The target is an SCP2 domain-containing protein from Cytophagales.

Target sequence: MTAKEFLETVPPKVNPEENKDLNTALHFDLEDEQYTITVKEGVAELSEGLVGESEVTLKASPDNFVKIASGEMNPMTAMMFGKLKVSNPGAMMKYAKLLGFM

Starting minibinder sequence: GIEPYLREYKKIAKKHKVDFYDIVEAFLRELEATPGLTEDELIQKANKFAIRIMEEYKKRYGGDDEAELKFLKDLLKLMIRVIKDYLKKNN

Structure prediction before any mutation:
């Protein structure tokens, strides 16, 4: 599964009724690939590129991102080894379940 | 030895009013006792440590995501130094 394929699975998993107060944006800067997940009142959309402003930006290689997404590497472990950089680690932990990392 | 890391951990634990000393000590002693781990082997051990801390934090102190994140930030800074020092010494 590629990084893009994983991210395409995320918006359908976000339930608007359970997240109707959620308004945020997450940037995924994966070297030569960039994506944004925007959530407006619980409705999530995936866009290519770093669109708008974000609450959290994740930086990783596409391969390392996939390892994190698959559970092969814990996000905290990835940060310990410099394989994941997160602009706001606190917000990352908040959204880990939403992204399917946990 | 691991004593300088444990002293720093105790400051972190006191600041955040948490207690994971046994988990942190066990991880540090395991690394001290097993020189020559490959990066992949070290990642596996770090995974177990990270999972254990996250699970225990939610169990013992859950309900305040902001407090958890502040603690994990400080712990991460210490663990980055631990991992760097291990790799420098053993590779």
């Amino acid at each position: 599964m590629t990084a893009k394929e994983f991210l395409e699975t995320v918006p359908p998993k976000v339930n608007p009724e359970e997240n109707k107060d959620l308004n945020t944006a997450l940037h995924f800067d994966l070297e030569d690939e960039q994506y944004t997940i925007t959530v407006k009142e619980g409705v999530a959309e995936l866009s290519e590129g770093l669109v708008g402003e974000s609450e959290v930006t994740l930086k990783a290689s596409p391969d390392n991102f996939v390892k994190i997404a698959s559970g092969e590497m814990n996000p905290m472990t990835a940060m310990m080894f410099g394989k994941l950089k997160v602009s706001n680690p606190g917000a990352m932990m908040k959204y880990a379940k939403l992204l399917g990392f946990m | 030895g691991i004593e300088p890391y444990l002293r720093e951990y105790k400051k972190i634990a006191k600041k955040h009013k948490v207690d994971f000393y046994d988990i942190v000590e066990a991880f540090l002693r395991e690394l001290e006792a097993t020189p020559g781990l490959t990066e992949d082997e070290l990642i596996q051990k770090a995974n177990k440590f990270a999972i254990r801390i996250m699970e225990e934090y939610k169990k013992r102190y859950g309900g305040d995501d902001e407090a958890e994140l502040k603690f994990l930030k400080d712990l991460l800074k210490l663990m980055i130094r631990v991992i760097k020092d291990y790799l420098k010494k053993n590779n």

All structures and effects described here are computational predictions, and none has been measured.

With I43V+A50L applied to the starting binder, predicted binding to the target is greatly reduced. In the starting design, both positions lie on binder helix 3, where I43 rests against target F81 and A50 against target M76. The variant cannot be placed reliably on the target, so its contacts are unknown. Valine may cover F81 less well, or the branched leucine may fit poorly beside M76, but the two effects cannot be separated.

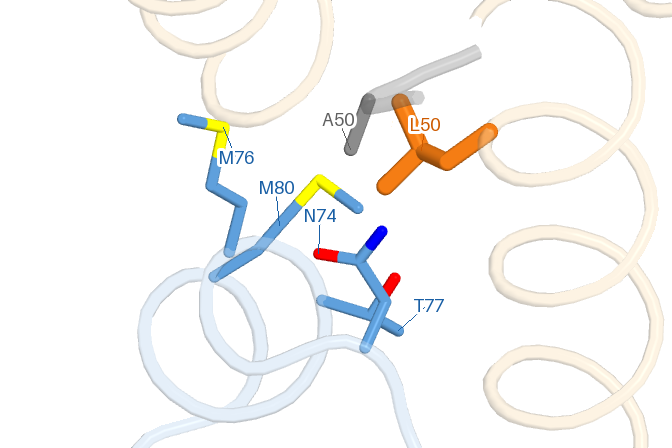
Binder mutation A50L near target N74, M76, T77 and M80, with the old side chain in gray, the new one in orange and target residues in blue. Only one of the repeated predictions is pictured each time, with dashes for its possible hydrogen bonds; the discussion ignores those that don't recur across predictions.

Applied to the starting binder, K73L is predicted to be beneficial for binding the target. Binder K73, on helix 4, has no consistent partner, whereas L73 lies against target P89. A nonpolar side chain suits the hydrocarbon ring of proline, and this contact probably explains the gain, even though a hydrogen bond from the backbone of binder N47 to target T77 is lost. K73L is carried forward.

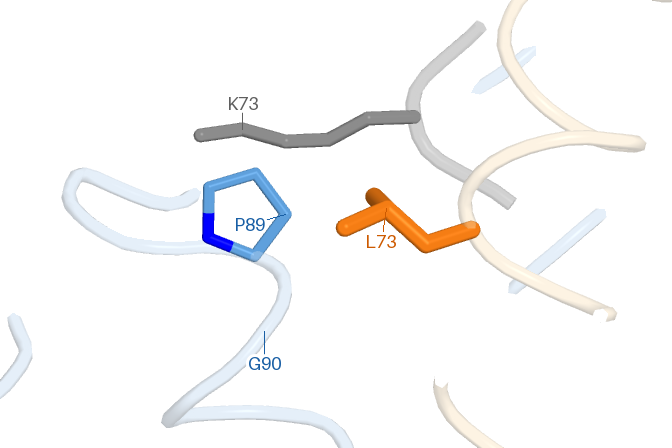
Binder mutation K73L beside target P89 and G90.

Carrying M79I, the binder forms a modelled interaction that is far weaker than that of the best design so far. Binder M79, on helix 4, packs against target M80, and with isoleucine in its place no dependable complex is predicted. Since both residues are hydrophobic, shape is the likely issue: methionine is long and flexible, while isoleucine is shorter and branches next to the backbone. The methionine stays.

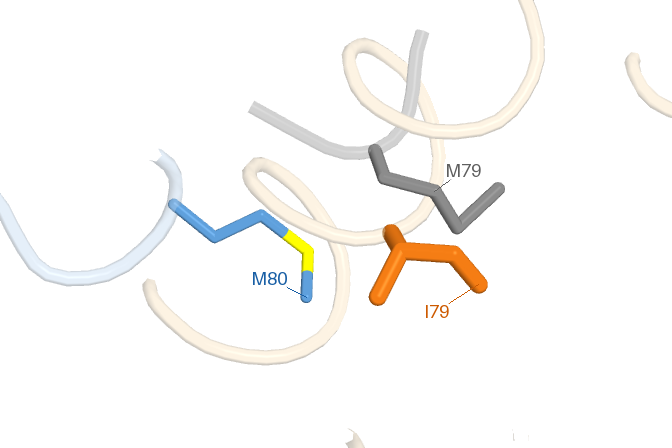
Binder mutation M79I beside target M80.

According to the model, N47H+L69Q weakens the interface with the target. Binder N47, on helix 3, hydrogen-bonds to target T77 and to the backbone of target N74, whereas H47 only leans on N74. On helix 4, Q69 keeps the leucine's contact with target M93 and adds a hydrogen bond to its backbone. Binder A50 also loses its contact with target M76. The new bond apparently does not offset the losses, though neither mutation can be blamed alone, and neither is kept.

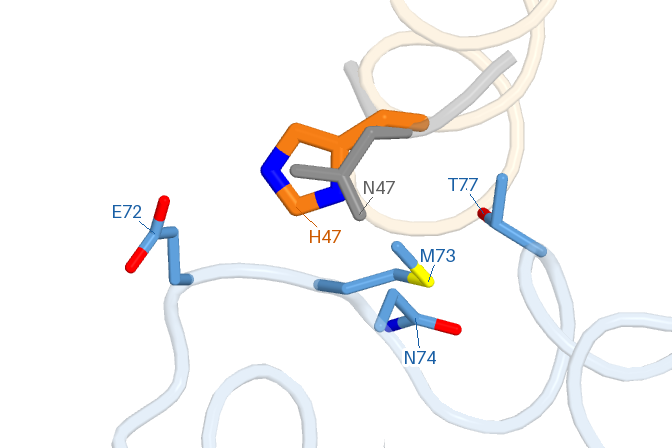
Binder mutation N47H with target E72, M73, N74 and T77.

When it comes to I80S, predicted binding stays about where it was. Binder I80, on helix 4, packs against target M80, while the smaller serine only grazes target M79 and M80. Giving up this hydrophobic contact makes little difference, which suggests that bulk at binder position 80 contributes little. The best design so far keeps I80.

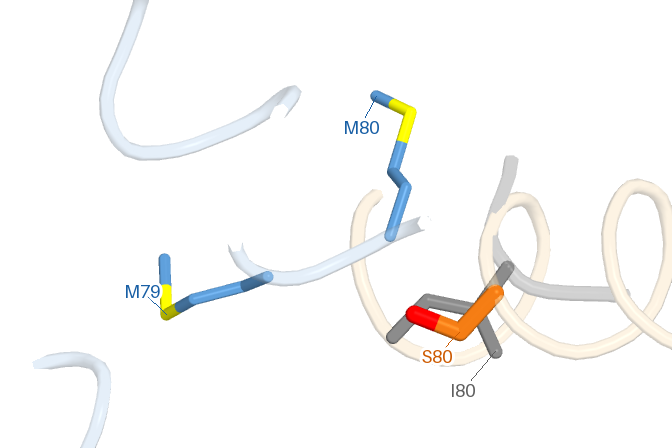
Binder mutation I80S near target M79 and M80.

With A46W+L69D applied, binding is expected to be sharply reduced. Binder A46, on helix 3, sits against target F81, and binder L69 against target M93, but the variant has no trustworthy bound arrangement. Tryptophan may be too large for the space beside F81, and aspartate brings a charge to a nonpolar contact. Either could account for the result, and both are set aside.

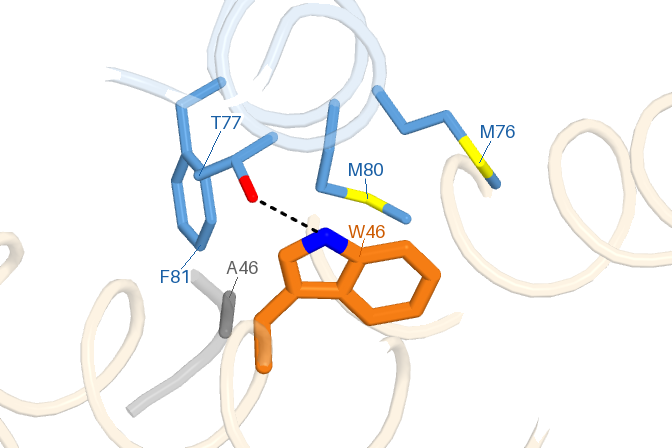
Binder mutation A46W with target M76, T77, M80 and F81.

Applied to the best design so far, L42M+I43K+M54Y is predicted to be highly detrimental to binding. All three positions are on helix 3: binder L42 and I43 both contact target F81, and binder M54 lies against target N74 and M76. The model finds no convincing placement for the variant. A charged lysine beside the F81 ring is one plausible cause, although the altered shapes at positions 42 and 54 may also contribute.

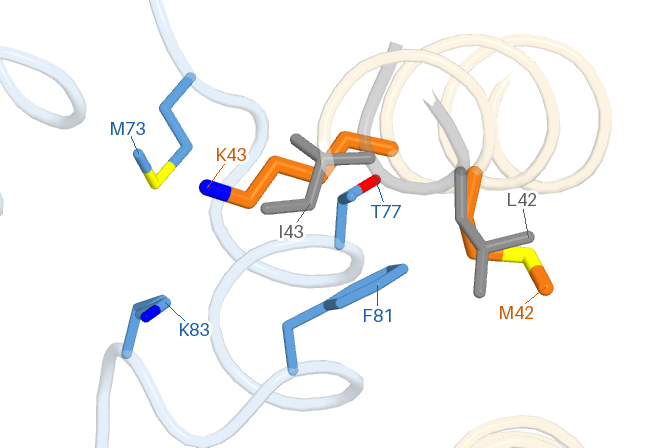
Binder mutations I43K and L42M with target M73, T77, F81 and K83.

Carrying I51Y+M79V, the binder has a predicted interaction much weaker than that of the best design so far. Binder I51, on helix 3, only brushes target N74, while binder M79 packs against target M80. The new complex is too uncertain for its contacts to be read. Valine, like the isoleucine tried at binder position 79, is short and branched, so the outcome fits a need for methionine's reach, but the large tyrosine could be responsible as well.

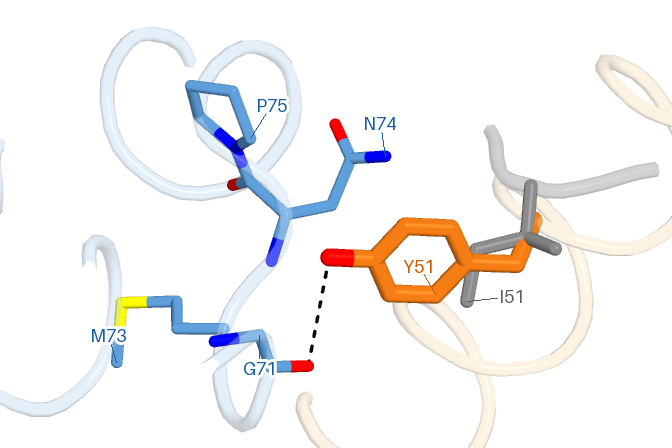
Binder mutation I51Y with target G71, M73, N74 and P75.

The model indicates that D65E+L69F+I83V leaves the interface about as strong as before. These mutations are spread along helix 4. Binder E65 preserves the aspartate's salt bridge to target K97, and V83 preserves the isoleucine's contact with target F81. Binder F69 extends beyond target M93 to P89 and G90, and binder E66 now touches M93 too. The added contacts bring no net gain, so these substitutions appear tolerated as a group but are not carried forward.

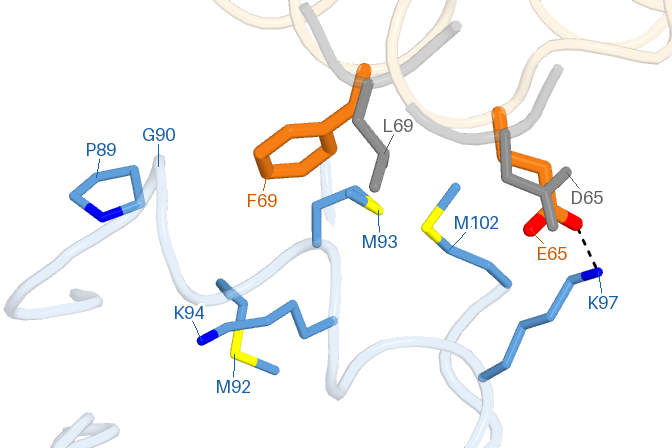
Binder mutations L69F and D65E with target residues including P89, G90, M93 and K97.

In the case of L42I+L73Y+I83V, predicted binding gets far worse. Binder L42 and I83 normally meet target F81, and binder L73 meets target P89, but the variant is not docked with any confidence. Because I83V is tolerated in the preceding combination, the other two mutations are likelier causes. Isoleucine moves the side-chain branch at position 42, and tyrosine may be too bulky beside P89.

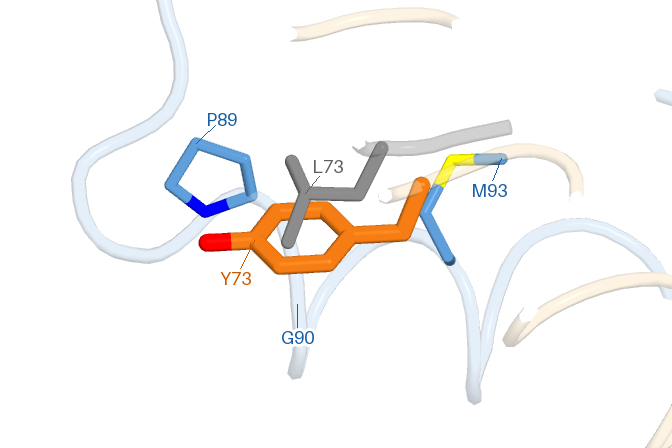
Binder mutation L73Y near target P89, G90 and M93.

With A50M+L69E+V82I applied, computed binding is greatly reduced. Beforehand, binder A50 contacts target M76, binder L69 contacts target M93, and binder V82, on helix 4, has no regular partner. No reliable complex emerges afterward. Like the design containing L69D, this one puts a negative charge at a hydrophobic contact, which is a reasonable suspect. The result does not reveal what any of these mutations does alone.

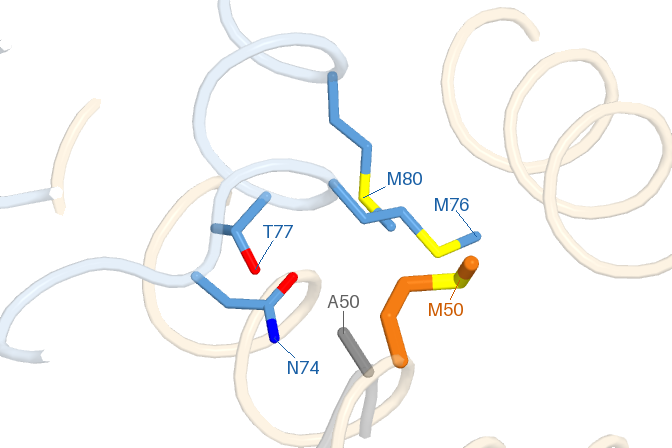
Binder mutation A50M, with the variant overlaid on the earlier design's pose, near target N74, M76, T77 and M80.

Applied to the best design so far, I43Y+A46N is predicted to be detrimental to binding. Binder Y43 keeps the isoleucine's contact with target F81 and also reaches target T77 and K83, while N46 touches F81 as the alanine does. However, binder A50 no longer meets target M76. The larger side chains may shift helix 3 against the target, so that extra contacts at one position come with a poorer fit elsewhere.

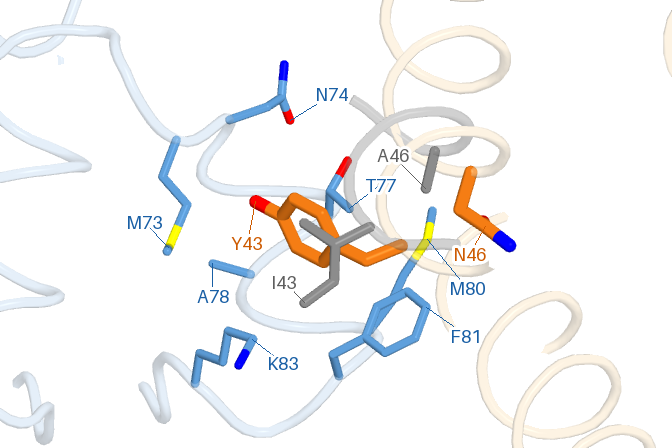
Binder mutations I43Y and A46N with target residues including T77, M80, F81 and K83.

Carrying A50M+I51N+L76V, the binder forms a predicted interaction far stronger than that of the best design so far. Where binder A50 touches only target M76, M50 spans target N74, M76 and M80. Binder N51 turns a glancing contact with N74 into a hydrogen bond. On helix 4, binder V76 retains target M76 and M80 but lacks the leucine's contact with target M79.

Neighboring contacts adjust as well. The backbone of binder A46 bonds to target T77, binder N47 exchanges its bond to T77 for one to the backbone of target E72, and binder L72 replaces L75 against target M76. A flexible methionine among the target's methionines and an amide facing its asparagine are both plausible sources of the gain. All three mutations are carried forward.

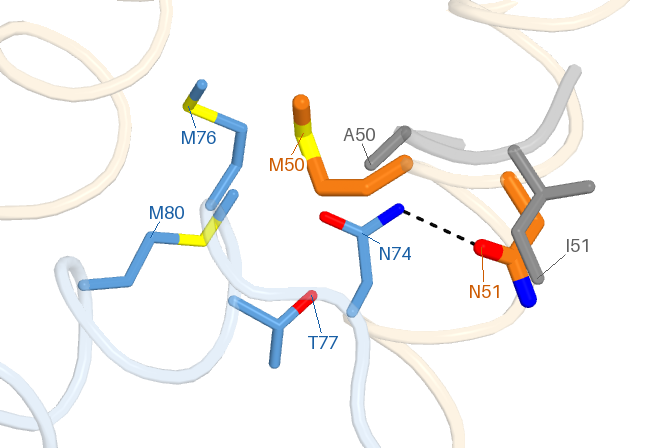
Binder mutations A50M and I51N with target N74, M76, T77 and M80.

According to the model, L69I leaves the strength of the interface essentially intact. Binder I69 rests on target M93 just as the leucine does. This contact seems to accept hydrophobic side chains of different shapes, in agreement with the earlier design containing L69F. L69 is retained.

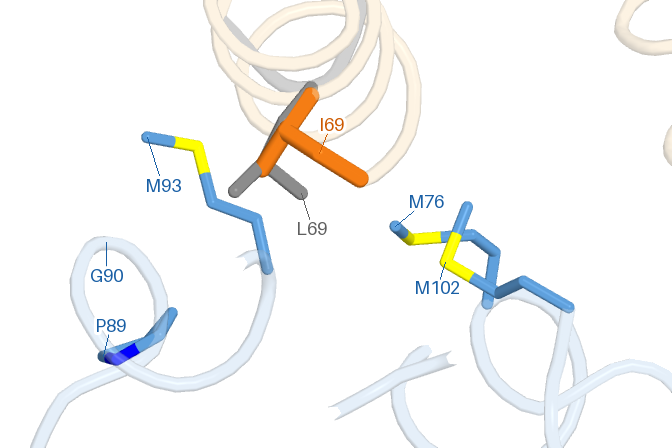
Binder mutation L69I with target M76, P89, G90, M93 and M102.

As for I43Y+M50G+L69I, expected binding gets much worse. Binder G50 hardly reaches target N74 and M76, and the methionine's contact with target M80 is gone. Binder Y43 again touches target T77, F81 and K83, and I69 stays on target M93. The salt bridge from binder E39 to target K83 disappears, as does the backbone bond from binder A46 to T77, while binder N47 switches from target E72 back to T77. Since L69I alone is neutral, the loss probably comes from emptying position 50, enlarging position 43, or both.

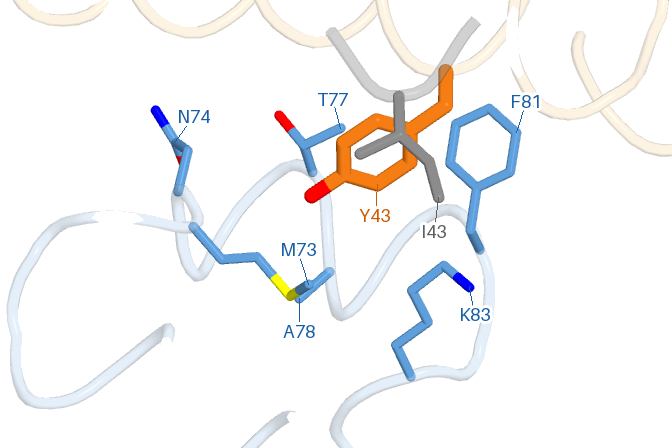
Binder mutation I43Y with target residues including T77, F81 and K83.

With A46R+M50S+L69I applied, predicted binding is again greatly reduced. Binder A46 ordinarily sits close against target T77 and F81, M50 covers target N74, M76 and M80, and L69 meets target M93. The model cannot settle on a bound position for this variant. A long, charged arginine probably fits poorly at position 46, and serine cannot supply methionine's nonpolar surface, but their separate effects are unresolved.

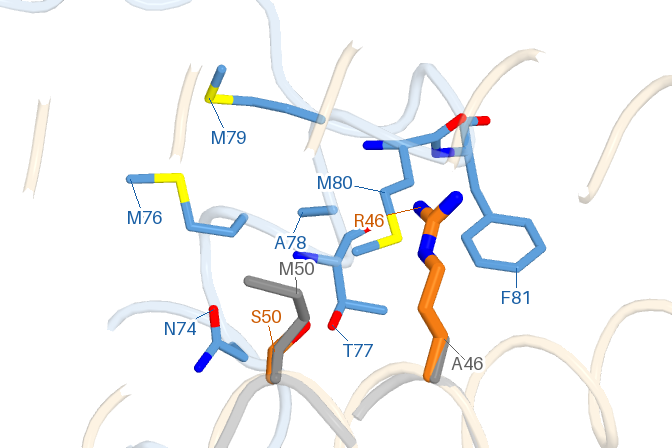
Binder mutations A46R and M50S, with the variant overlaid on the earlier design's pose, near target residues including M76, T77, M80 and F81.

Applied to the best design so far, V76L is predicted to be roughly neutral for binding. The restored leucine adds target M79 to the valine's contacts with target M76 and M80. Binder D65 also packs against target K97, and binder I83 against target M80, without a clear benefit. This reversal suggests that the large gain from A50M+I51N+L76V comes mainly from position 50, position 51 or both. V76 stays.

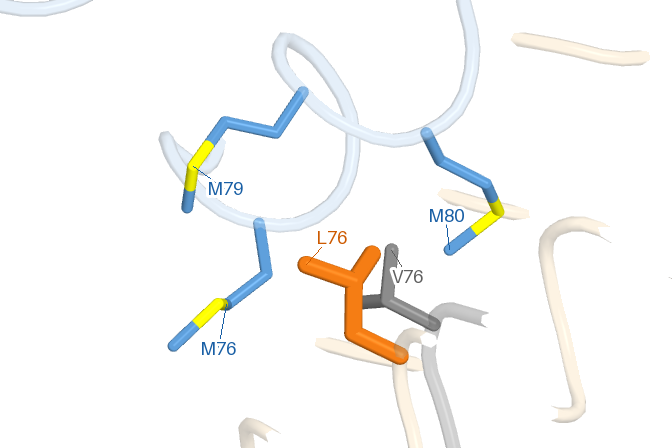
Binder mutation V76L beside target M76, M79 and M80.

Carrying I80S+I83V, the binder forms a modelled interaction that is stronger than that of the best design so far. Binder S80 trades the isoleucine's packing against target M80 for a hydrogen bond to that residue's backbone, and binder V83 touches M80 as well as target F81. On helix 3, A46 gains contact with target M80, N47 takes over from A46 in bonding to target T77, and M50 shifts from target N74 to T77. The smaller side chains may let the binder settle closer around M80. I80S alone is neutral in an earlier background, so the benefit may depend on the pairing or on the intervening mutations. Both are carried forward.

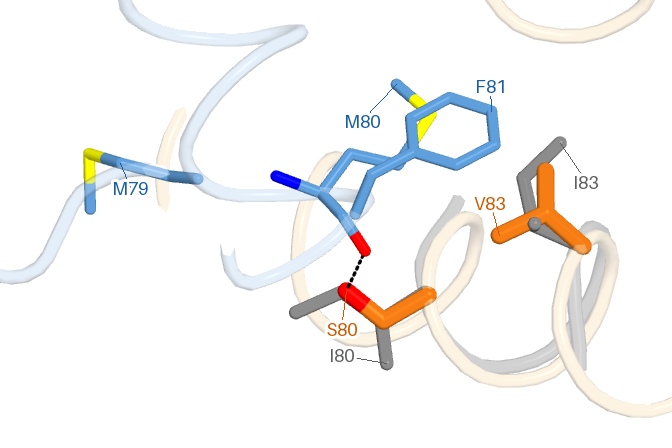
Binder mutations I80S and I83V with target M79, M80 and F81.

The model indicates that V76F weakens the interface. In this background binder V76 already touches target M76, M79 and M80, and phenylalanine meets the same residues. The differences lie elsewhere: binder A46 loses target M80, and binder N47 and M50 both lose target T77. New contacts from binder N47, M50 and M54 to target M73, N74 and M102, respectively, do not compensate. The bulky ring presumably displaces the neighboring helix relative to the target, and V76 is kept.

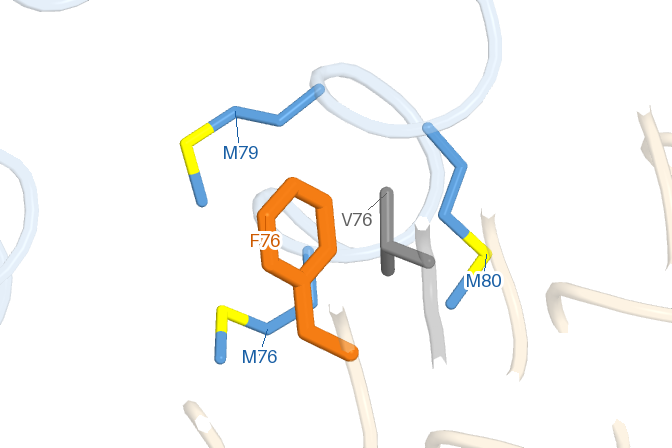
Binder mutation V76F beside target M76, M79 and M80.

The best design overall carries A50M+I51N+K73L+L76V+I80S+I83V. Its interface is confidently modelled, and it is predicted to bind far better than the starting design.

Final sequence: GIEPYLREYKKIAKKHKVDFYDIVEAFLRELEATPGLTEDELIQKANKFMNRIMEEYKKRYGGDDEAELKFLLDLVKLMSRVVKDYLKKNN

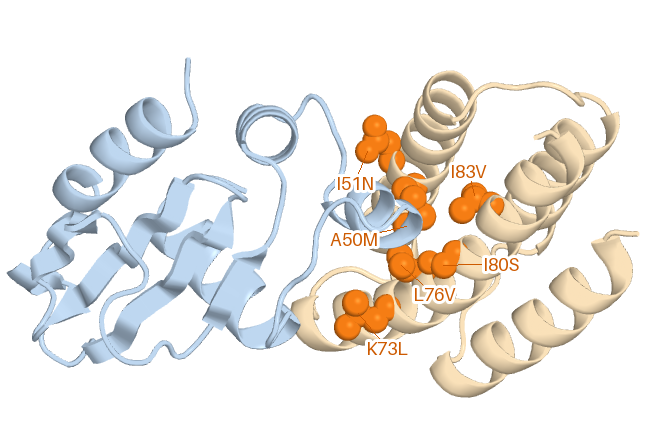
The final complex, with the target in pale blue, the binder in pale orange and side chains that differ from the start as orange spheres.

The predictions favor a binder whose helices 3 and 4 cover target M76, M79, M80 and F81 with closely fitted nonpolar side chains. Binder L42, I43, a small A46 and V83 surround target F81. Flexible methionines at binder positions 50 and 79 meet target M80, while binder L72 and a valine or leucine at position 76 lie against target M76. Leucine at binder position 73 extends the interface to target P89, and position 69 accepts leucine, isoleucine or apparently phenylalanine against target M93.

Around this core, the favored polar residues are binder N47 and N51, which hydrogen-bond to the target stretch from E72 to T77, and S80, alongside V83, which bonds to the backbone of target M80. Binder E39 and D65 pair with target K83 and K97. The predictions most directly disfavor isoleucine at binder position 79 and phenylalanine at 76. Less certainly, because the evidence comes from combined mutations, they also disfavor an acidic residue at 69, larger residues at 46, glycine or serine at 50, and replacement of L42, I43 or N47.